The target is a bacterial Gfo/Idh/MocA-like oxidoreductase N-terminal domain-containing protein: MRKITILMIGLGRIGGKFYEQFTQMNSENIEIIGISEPNRDNPLLDDAQDRGIPNFPDFEEALDQFGSEIDIIMDTSNRAELKQAIRQALQERKNQHTVLVPMVVDYLMWYLLPGSEAIPQSHHENIGY

The starting binder is an antibody Fv: VH: EVQLVESGPSLVKPSQTLSLTCSVTGDSVTRGYWNWIRKFPGNKLEFMGYIDQNGYTKYKPSLKSRISITRDTSKNQYFLQLNSVTAEDTATYYCARLIGPRGRDFEPGSYWGQGTSVTVSS VL: DIQMTQTTSSLSASLGDGITISCRASQDIQKFLNWYQQKPDGTVKLLIYYASNLQSGVPSRFSGSGSGTDYSLTISNLEQEDIATYFCQQFLPALPTFGGGTKLEIK

Folding the sequences together gives this model.
């Protein structure tokens, strides 16, 4: 069975914890196929390199690299303009396979993690599609 | 086994359009990335562009104004058109399916056609 | 475009020798690098993908290494069938470029 593949956009506080959760699962069913982290000083980039997970500071390069091999795009940055850019980039590439996870689903999954901290109130706006 | 065979003219006049066909057997042109690559006299290889499983194309920027890659899924073929050719377009042209970004564990490698020699006479 | 440089265009070696072919990228390509063998009859085969992974059916005397901008293909215990031209190819972003090739001859 082919693994479910995830492109992670942003390895900040929330994205970084999802990254750590997914990589520590060592799952036969899920893998991070790539990350898009523009901050080159982010310490998780060293871990990604050791695991063979490539970084694409520009997410469109990851879309070009992997195409429809990406099942899920997980963007946990609280930026609506980025989500719109991702949807547009998928449409331009005629990609009808890859699913961009809405922020509300990211938050749902976050609250399912043991010990998760409350999401700051400033991050609760425009969390839908 | 995946096989690719190039066909088309071996001689094209300057300013005309070069049109080549790649016939594919053993896999569908709706799966993966289907490429055109050329080898110049002197053995320099140049990647020209691809068409992916969705029909999306991406071209080498220097060729973008005069290249077109299309496909016919019912015949399991994909095509190259190169407009306004000059003697500098004289090359051996290959169609190829190249390995995916991380080297698919179940994809047994890349597949190249044997190439077709095209001369653009001045 | 990412430029790929193979500074050695031609090598001569004896049967049983080991050789190393170098390839340098103009920028970090994060191991998105393949090695290809083109036989004199024009046949092209993938040898190594993602810098160091041996393609199925390729003899273990072929190996690849490198990271960042510097990559190498090593062939140990050279055999007559290894007479070929060897190309490196990057695919980051997903629009490949090739090295100039290294022609291997066996004395």
């Amino acid at each position: 069975m082919r693994k479910i593949t995830i492109l992670m956009i942003g390895l900040g506080r929330i994205g970084g914890k999802f990254y750590e959760q997914f990589t520590q699962m060592n799952s036969e069913n899920i893998e991070i196929i790539g990350i898009s982290e523009p901050n080159r000083d982010n310490p998780l980039l060293d871990d990604a390199q050791d695991r063979g997970i490539p970084n694409f500071p520009d997410f469109e390069e990851a879309l070009d690299q992997f195409g429809s091999e990406i099942d899920i795009i997980m963007d946990t940055s609280n930026r609506a303009e980025l989500k719109q850019a991702i949807r547009q980039a998928l449409q331009e590439r005629k990609n009808q396979h890859t699913v961009l996870v809405p922020m509300v689903v990211d938050y749902l999954m976050w609250y399912l993690l043991p010990g998760s901290e409350a999401i700051p109130q400033s991050h609760h706006e425009n969390i839908g599609y | 086994e995946v096989q690719l065979v190039e066909s088309g003219p071996s001689l094209v006049k300057p300013s005309q359009t070069l049109s080549l066909t790649c016939s594919v057997t053993g896999d569908s042109v709706t799966r993966g990335y289907w490429n055109w690559i050329r080898k110049f006299p002197g053995n320099k290889l140049e990647f020209m562009g691809y068409i992916d499983q969705n029909g999306y194309t991406k071209y080498k920027p220097s060729l973008k104004s005069r290249i077109s890659i299309t496909r016919d899924t019912s015949k399991n073929q994909y095509f190259l058109q190169l407009n306004s050719v000059t003697a500098e377009d004289t090359a051996t042209y290959y169609c190829a399916r190249l390995i995916g970004p991380r080297g698919r564990d179940f994809e047994p490698g890349s597949y190249w056609g044997q190439g077709t020699s095209v001369t653009v006479s001045s | 475009d990412i430029q790929m440089t193979q500074t050695t265009s031609s090598l001569s070696a004896s049967l049983g020798d080991g050789i190393t072919i170098s390839c340098r990228a103009s920028q970090d390509i994060q191991k998105f690098l393949n090695w290809y063998q083109q036989k004199p009859d024009g046949t092209v085969k993938l040898l190594i993908y993602y810098a160091s992974n041996l393609q199925s059916g390729v003899p273990s005397r072929f190996s690849g290494s490198g990271s960042g901008t510097d990559y190498s293909l090593t062939i140990s215990n050279l055999e007559q069938e290894d007479i070929a031209t060897y190309f490196c190819q990057q695919f980051l972003p997903a629009l490949p470029t090739f090295g100039g090739g290294t022609k291997l001859e066996i004395k």

Heavy-chain residues carry the prefix H:, light-chain residues L:, and target residues none, with sequential numbering along each chain. All structures and binding effects here are computed, and nothing has been measured.

The site includes a helix bearing E61, D64, Q65 and F66, the loops on either side, E31 on a strand, and E92 to K94. CDR-H2 reaches D64, S68 and E92 to K94, while CDR-H3 meets E31, Q65 and F66. The light chain lies along G52 to F56 and also touches Q65. Each trial mutates the current lead, initially this Fv, and is compared with it.

H:R102L, in CDR-H3, leaves predicted binding essentially unchanged. The arginine forms a salt bridge with E31 and rests against F66, whereas leucine holds no stable contact. These interactions appear dispensable, perhaps because an exposed salt bridge barely repays the cost of shedding water. The starting Fv remains the current lead.

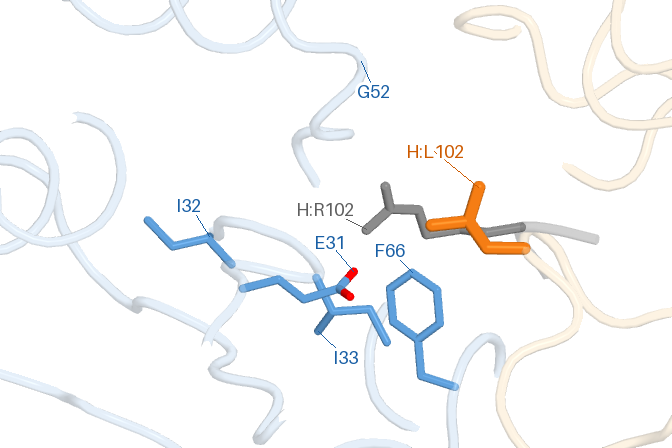
H:R102L near E31, I33 and F66, with the old side chain in gray, the new one in orange and target residues in blue. The close-ups each come from a single predicted structure, whose polar contacts are dashed; the text goes by what most predictions agree on, which may be fewer bonds.

L:Y50S in CDR-L2 and L:F91Y in CDR-L3 together make little difference to predicted binding. Serine loses the tyrosine's hydrogen bond to the G52 backbone. Position L:91 keeps its bond to Q65, which comes from the binder's main chain and so can survive a side-chain swap. Neither mutation is kept.

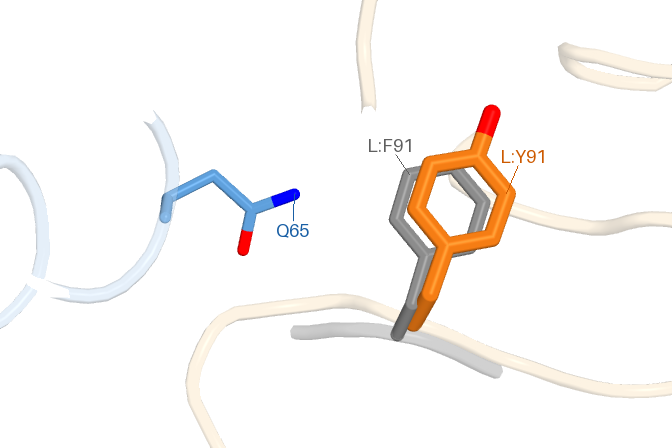
L:F91Y beside Q65.

With H:Y33L in CDR-H1 and H:Y50D in CDR-H2, predicted binding is much weaker. H:Y33 only grazes D64 to G67, and H:Y50 only brushes D64, yet the variant has no reliably modelled placement. The rings may shape the binding surface, and an aspartate near D64 could be repelled, but the pair cannot be separated. Both tyrosines stay.

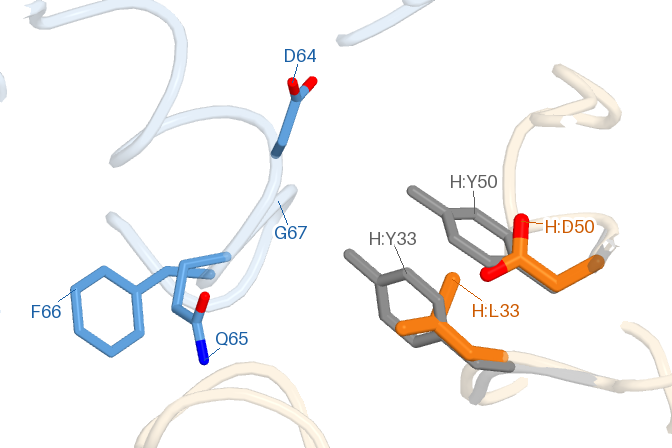
H:Y33L and H:Y50D near D64, Q65, F66 and G67, with the variant overlaid on the earlier pose.

Combining H:G100R in CDR-H3 with L:F91S is predicted to strengthen binding greatly. The arginine lies against Q65, where glycine had no lasting contact, and the serine preserves the main-chain bond to Q65. Nearby, H:R102 gains a salt bridge with E69, and H:R104 meets R51 and hydrogen-bonds to the D50 backbone, while H:P101 leaves Q65 and F66. A longer side chain at one position and a smaller one at the other may let the loops settle differently, though neither can be credited alone. This variant becomes the current lead.

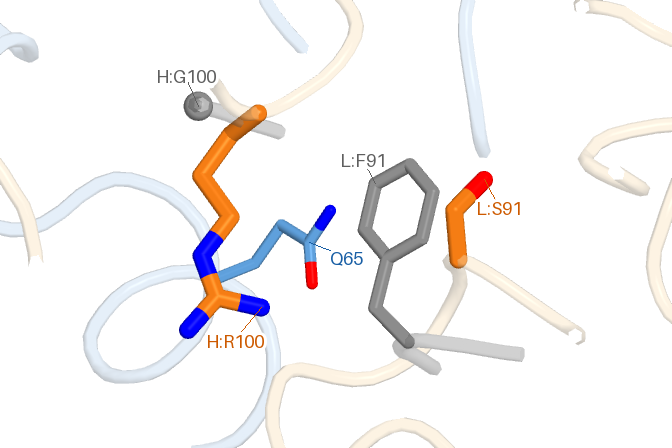
L:F91S and H:G100R around Q65.

H:N54G, in CDR-H2, sharply reduces predicted binding. The asparagine hydrogen-bonds to S68 and leans on K94, and with glycine the complex cannot be modelled with confidence. Glycine removes the polar side chain and frees the backbone, either of which could unsettle the loop. The mutation is dropped.

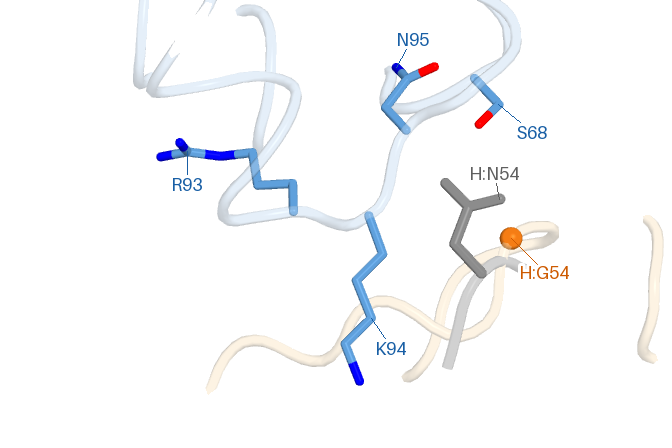
H:N54G near S68, R93, K94 and N95.

For H:N54D, predicted binding is about the same. Aspartate, similar to asparagine in size and shape, retains the S68 hydrogen bond but not the packing on K94. Elsewhere, H:Y33 and H:Y50 gain backbone bonds to F66 and D64 respectively, and H:Y56 leaves E92. Read alongside glycine, this suggests that a short polar side chain reaching S68 matters more than the K94 contact. The current lead keeps asparagine.

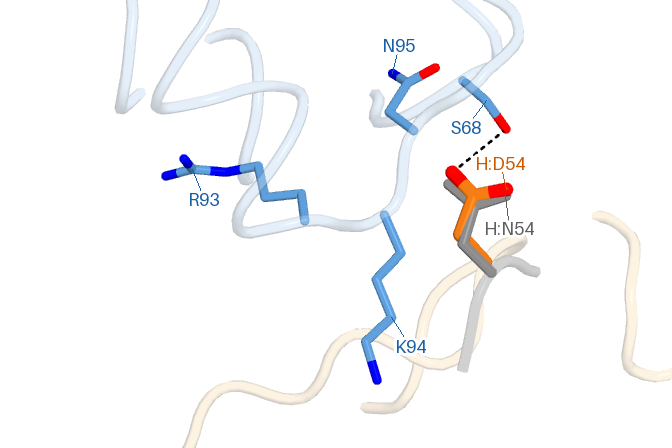
H:N54D near S68, R93, K94 and N95.

H:R100G, paired with L:Q30S in CDR-L1, is predicted to weaken binding severely. The first takes away the arginine lying on Q65. The second shortens a glutamine that rests on N55 and hydrogen-bonds to its backbone. No dependable pose emerges, and either loss, or both, could be responsible. Neither mutation is carried forward.

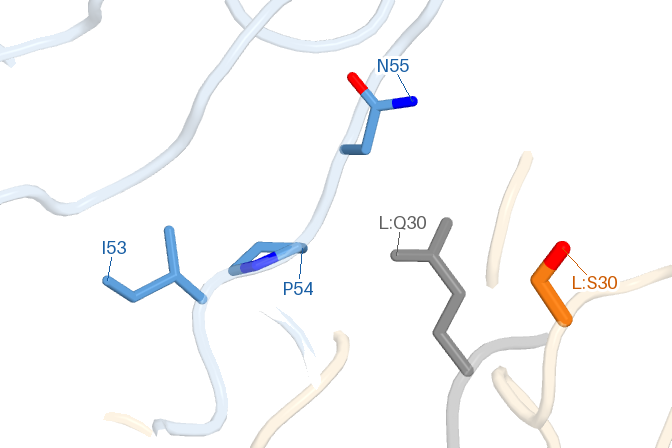
L:Q30S beside I53, P54 and N55.

Predicted binding is improved by L:P93L in CDR-L3. Proline makes only glancing contact with Q65, while leucine nestles against P57 and E61 and forms a main-chain hydrogen bond to Q65. Leucine offers a longer nonpolar side chain and the backbone NH that proline lacks, and both may help. H:Y33 and H:Y50 also engage D64 to F66 more closely, although L:A94 loses its bond to Q65, L:L92 leaves P54 and H:Y56 leaves E92. This variant is now the current lead.

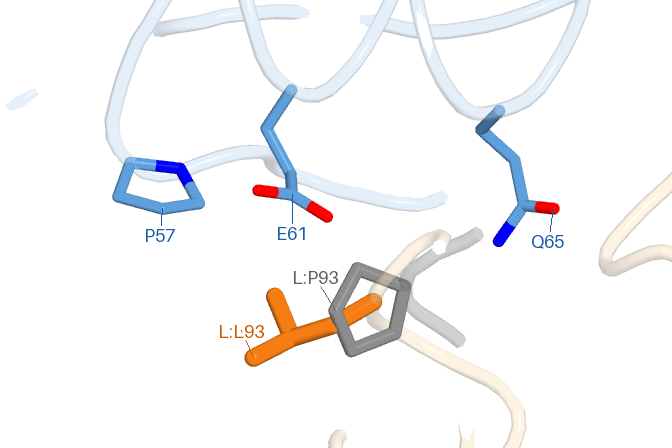
L:P93L with P57, E61 and Q65.

H:R102K has no appreciable effect on predicted binding. Arginine here bridges to E31 and E69 and contacts I33 and F66, while lysine scarcely reaches E31. H:K58 gains a salt bridge with E61 and H:N54 a bond to the K94 backbone, as H:Y33 loses contacts with Q65 and F66. Like the earlier leucine, this implies that the arginine's contacts are replaceable. Lysine is not adopted.

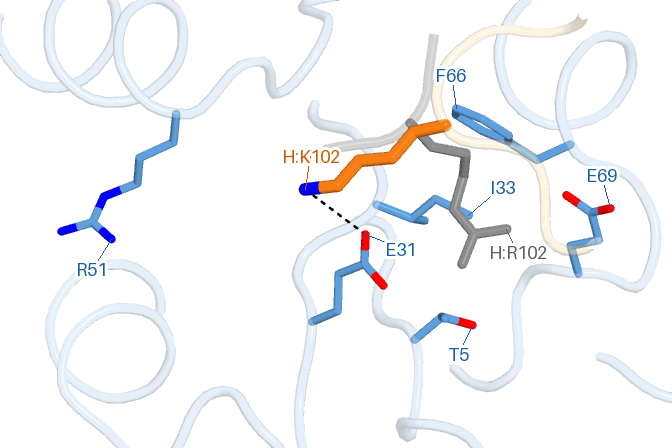
H:R102K near E31, I33, F66 and E69.

H:D105G with H:F106P, both in CDR-H3, leaves predicted binding where it was. The aspartate pairs with K3 but also sits close to the like-charged E31, so glycine removes an attraction and a repulsion together. Neither phenylalanine nor proline at H:106 holds onto the target. The current lead stands.

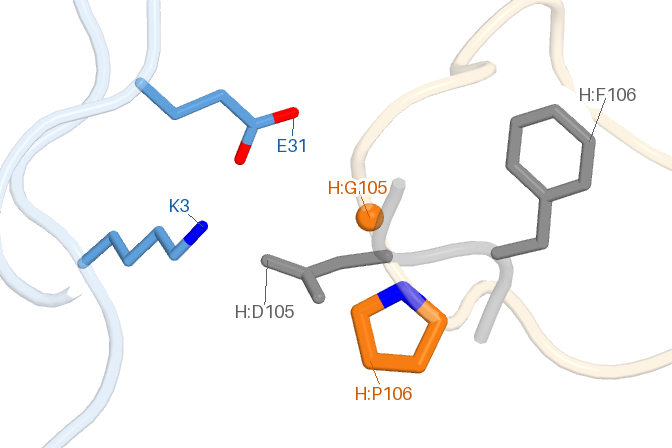
H:D105G and H:F106P, shown with K3 and E31.

On its own, H:D105G also leaves predicted binding unchanged. Glycine has no persistent contact, H:Y56 regains E92, and H:R102 slips off F66. This fits the idea that the aspartate's opposing charge interactions roughly cancel. The mutation is set aside.

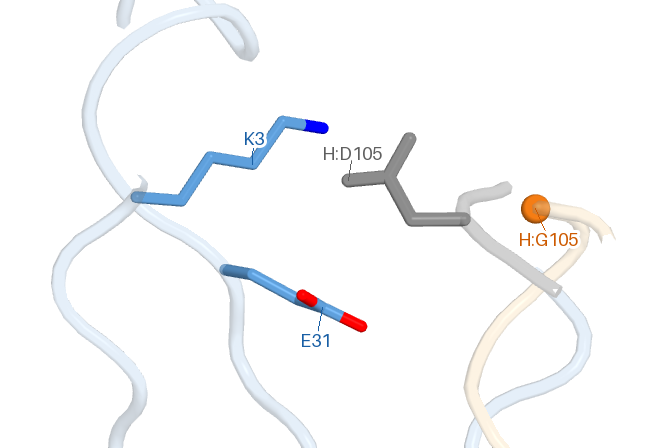
H:D105G, shown with K3 and E31.

H:D52Y, in CDR-H2, makes predicted binding far weaker. The aspartate has no regular target contact, while tyrosine presses against E69 and the binder shifts. H:Y33 and H:Y50 now hydrogen-bond to E69, and H:Y33 gives up its backbone bonds to D64 and Q65. The bulky ring probably displaces the binder from a better fit, so new contacts need not mean a gain. Aspartate stays.

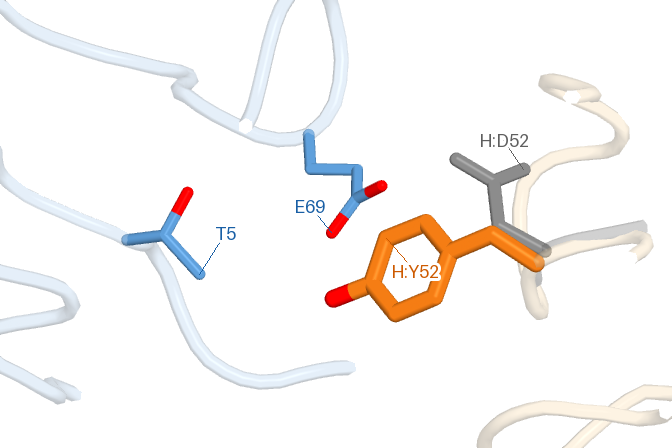
H:D52Y near T5 and E69, with the old binder overlaid on the new pose.

When H:D105G is joined by H:S110A, also in CDR-H3, predicted binding is much as before. Again the K3 salt bridge and the E31 repulsion disappear together, and neither serine nor alanine at H:110 engages the target. H:Y56 picks up E92 while H:P101 loses P54. The pair is not retained.

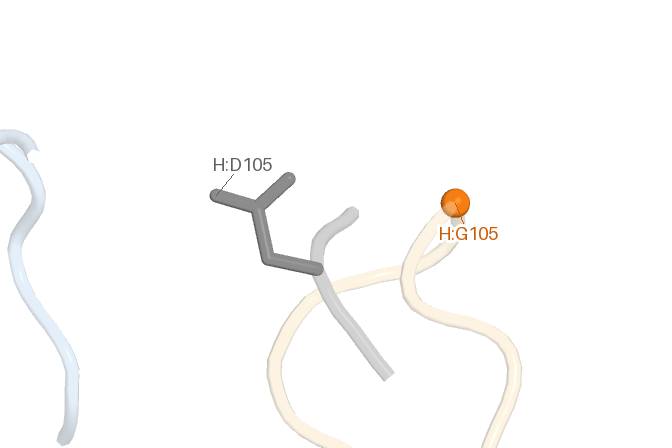
H:D105G, with the old binder overlaid on the new pose and no target residue close enough to draw.

Predicted binding is unchanged by L:L95I in CDR-L3. Leucine just skims E61, and its isomer makes no sustained contact. Neighboring L:A94 loses its main-chain bond to E61 at no evident cost, suggesting that this bond contributes little. The current lead keeps leucine.

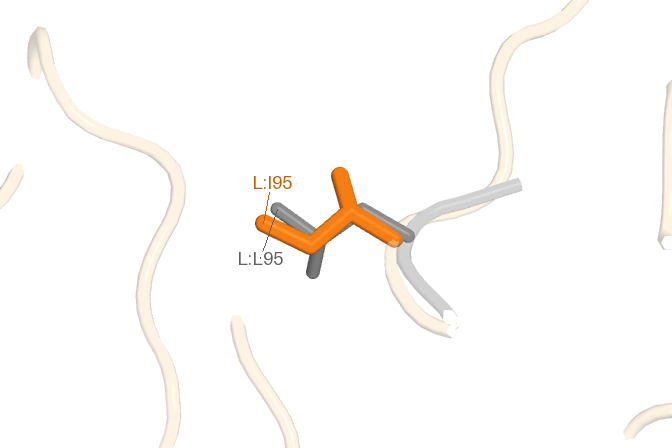
L:L95I, with no target residue close enough to draw.

H:R31S, in CDR-H1, neither strengthens nor weakens predicted binding noticeably. Neither side chain has a settled target contact, which probably explains why the charge can go, and H:Y56 again picks up E92. The mutation is left out.

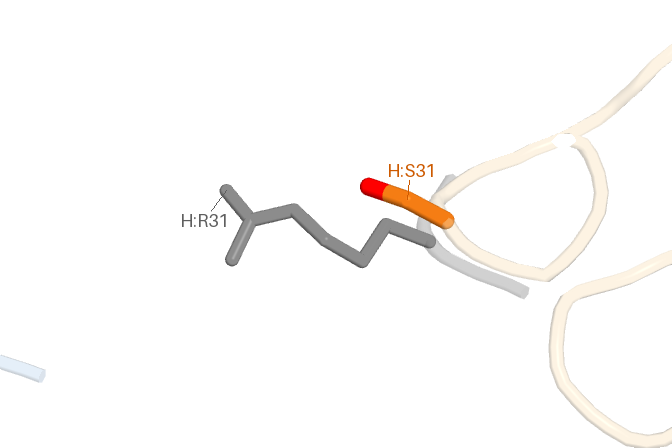
H:R31S, with no target residue close enough to draw.

With H:G109L in CDR-H3, predicted binding holds steady. Both glycine and leucine stay clear of lasting contact, so the added nonpolar surface seems to have nothing on the target to cover. The current lead is unaltered.

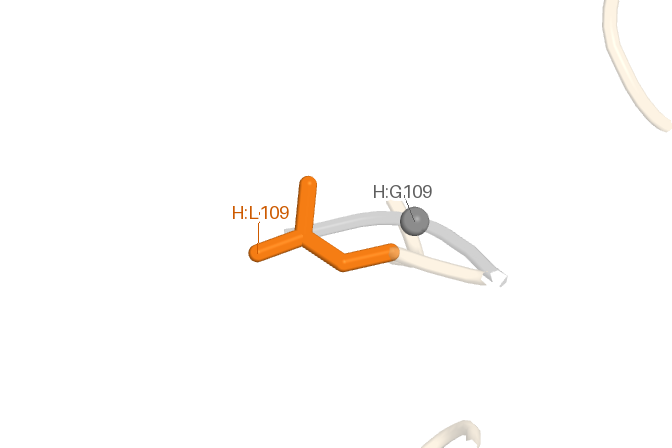
H:G109L, with no target residue close enough to draw.

The best design overall carries H:G100R, L:F91S and L:P93L: VH: EVQLVESGPSLVKPSQTLSLTCSVTGDSVTRGYWNWIRKFPGNKLEFMGYIDQNGYTKYKPSLKSRISITRDTSKNQYFLQLNSVTAEDTATYYCARLIRPRGRDFEPGSYWGQGTSVTVSS VL: DIQMTQTTSSLSASLGDGITISCRASQDIQKFLNWYQQKPDGTVKLLIYYASNLQSGVPSRFSGSGSGTDYSLTISNLEQEDIATYFCQQSLLALPTFGGGTKLEIK

Its predicted binding is much stronger than that of the starting Fv, and its interface is modelled with confidence.

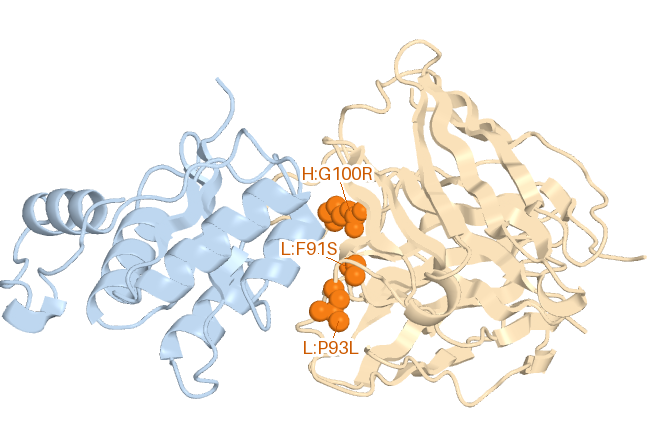
The whole final complex, with the target in pale blue, the binder in pale orange and side chains that differ from the start as orange spheres.

The predictions favor a binder centered on D64 to S68. H:Y33 hydrogen-bonds along the backbone from D64 to G67, H:Y50 bonds to the D64 backbone, and H:K58 supplies a positive charge opposite D64. CDR-L3 addresses Q65 through the main chain of L:S91, L:L92 and L:L93, with the nonpolar L:L93 side chain against P57 and E61. H:54 is best served by a short polar partner for S68, either asparagine or aspartate. Arginine at H:100 and serine at L:91 are favored as a pair, although the arginine's Q65 contact is not evident in the final model. L:Q30, L:F32 and L:Y50 cover the adjoining stretch from Q49 to N55.

The same predictions argue against a bulky ring at H:52, glycine at H:54, and the combinations H:Y33L with H:Y50D and H:R100G with L:Q30S. The salt bridges of H:R102 and H:D105 appear optional, and the substitutions tried at positions with little or no target contact in CDR-H1 at H:31, at the end of CDR-H3 and at L:95 bring no predicted gain.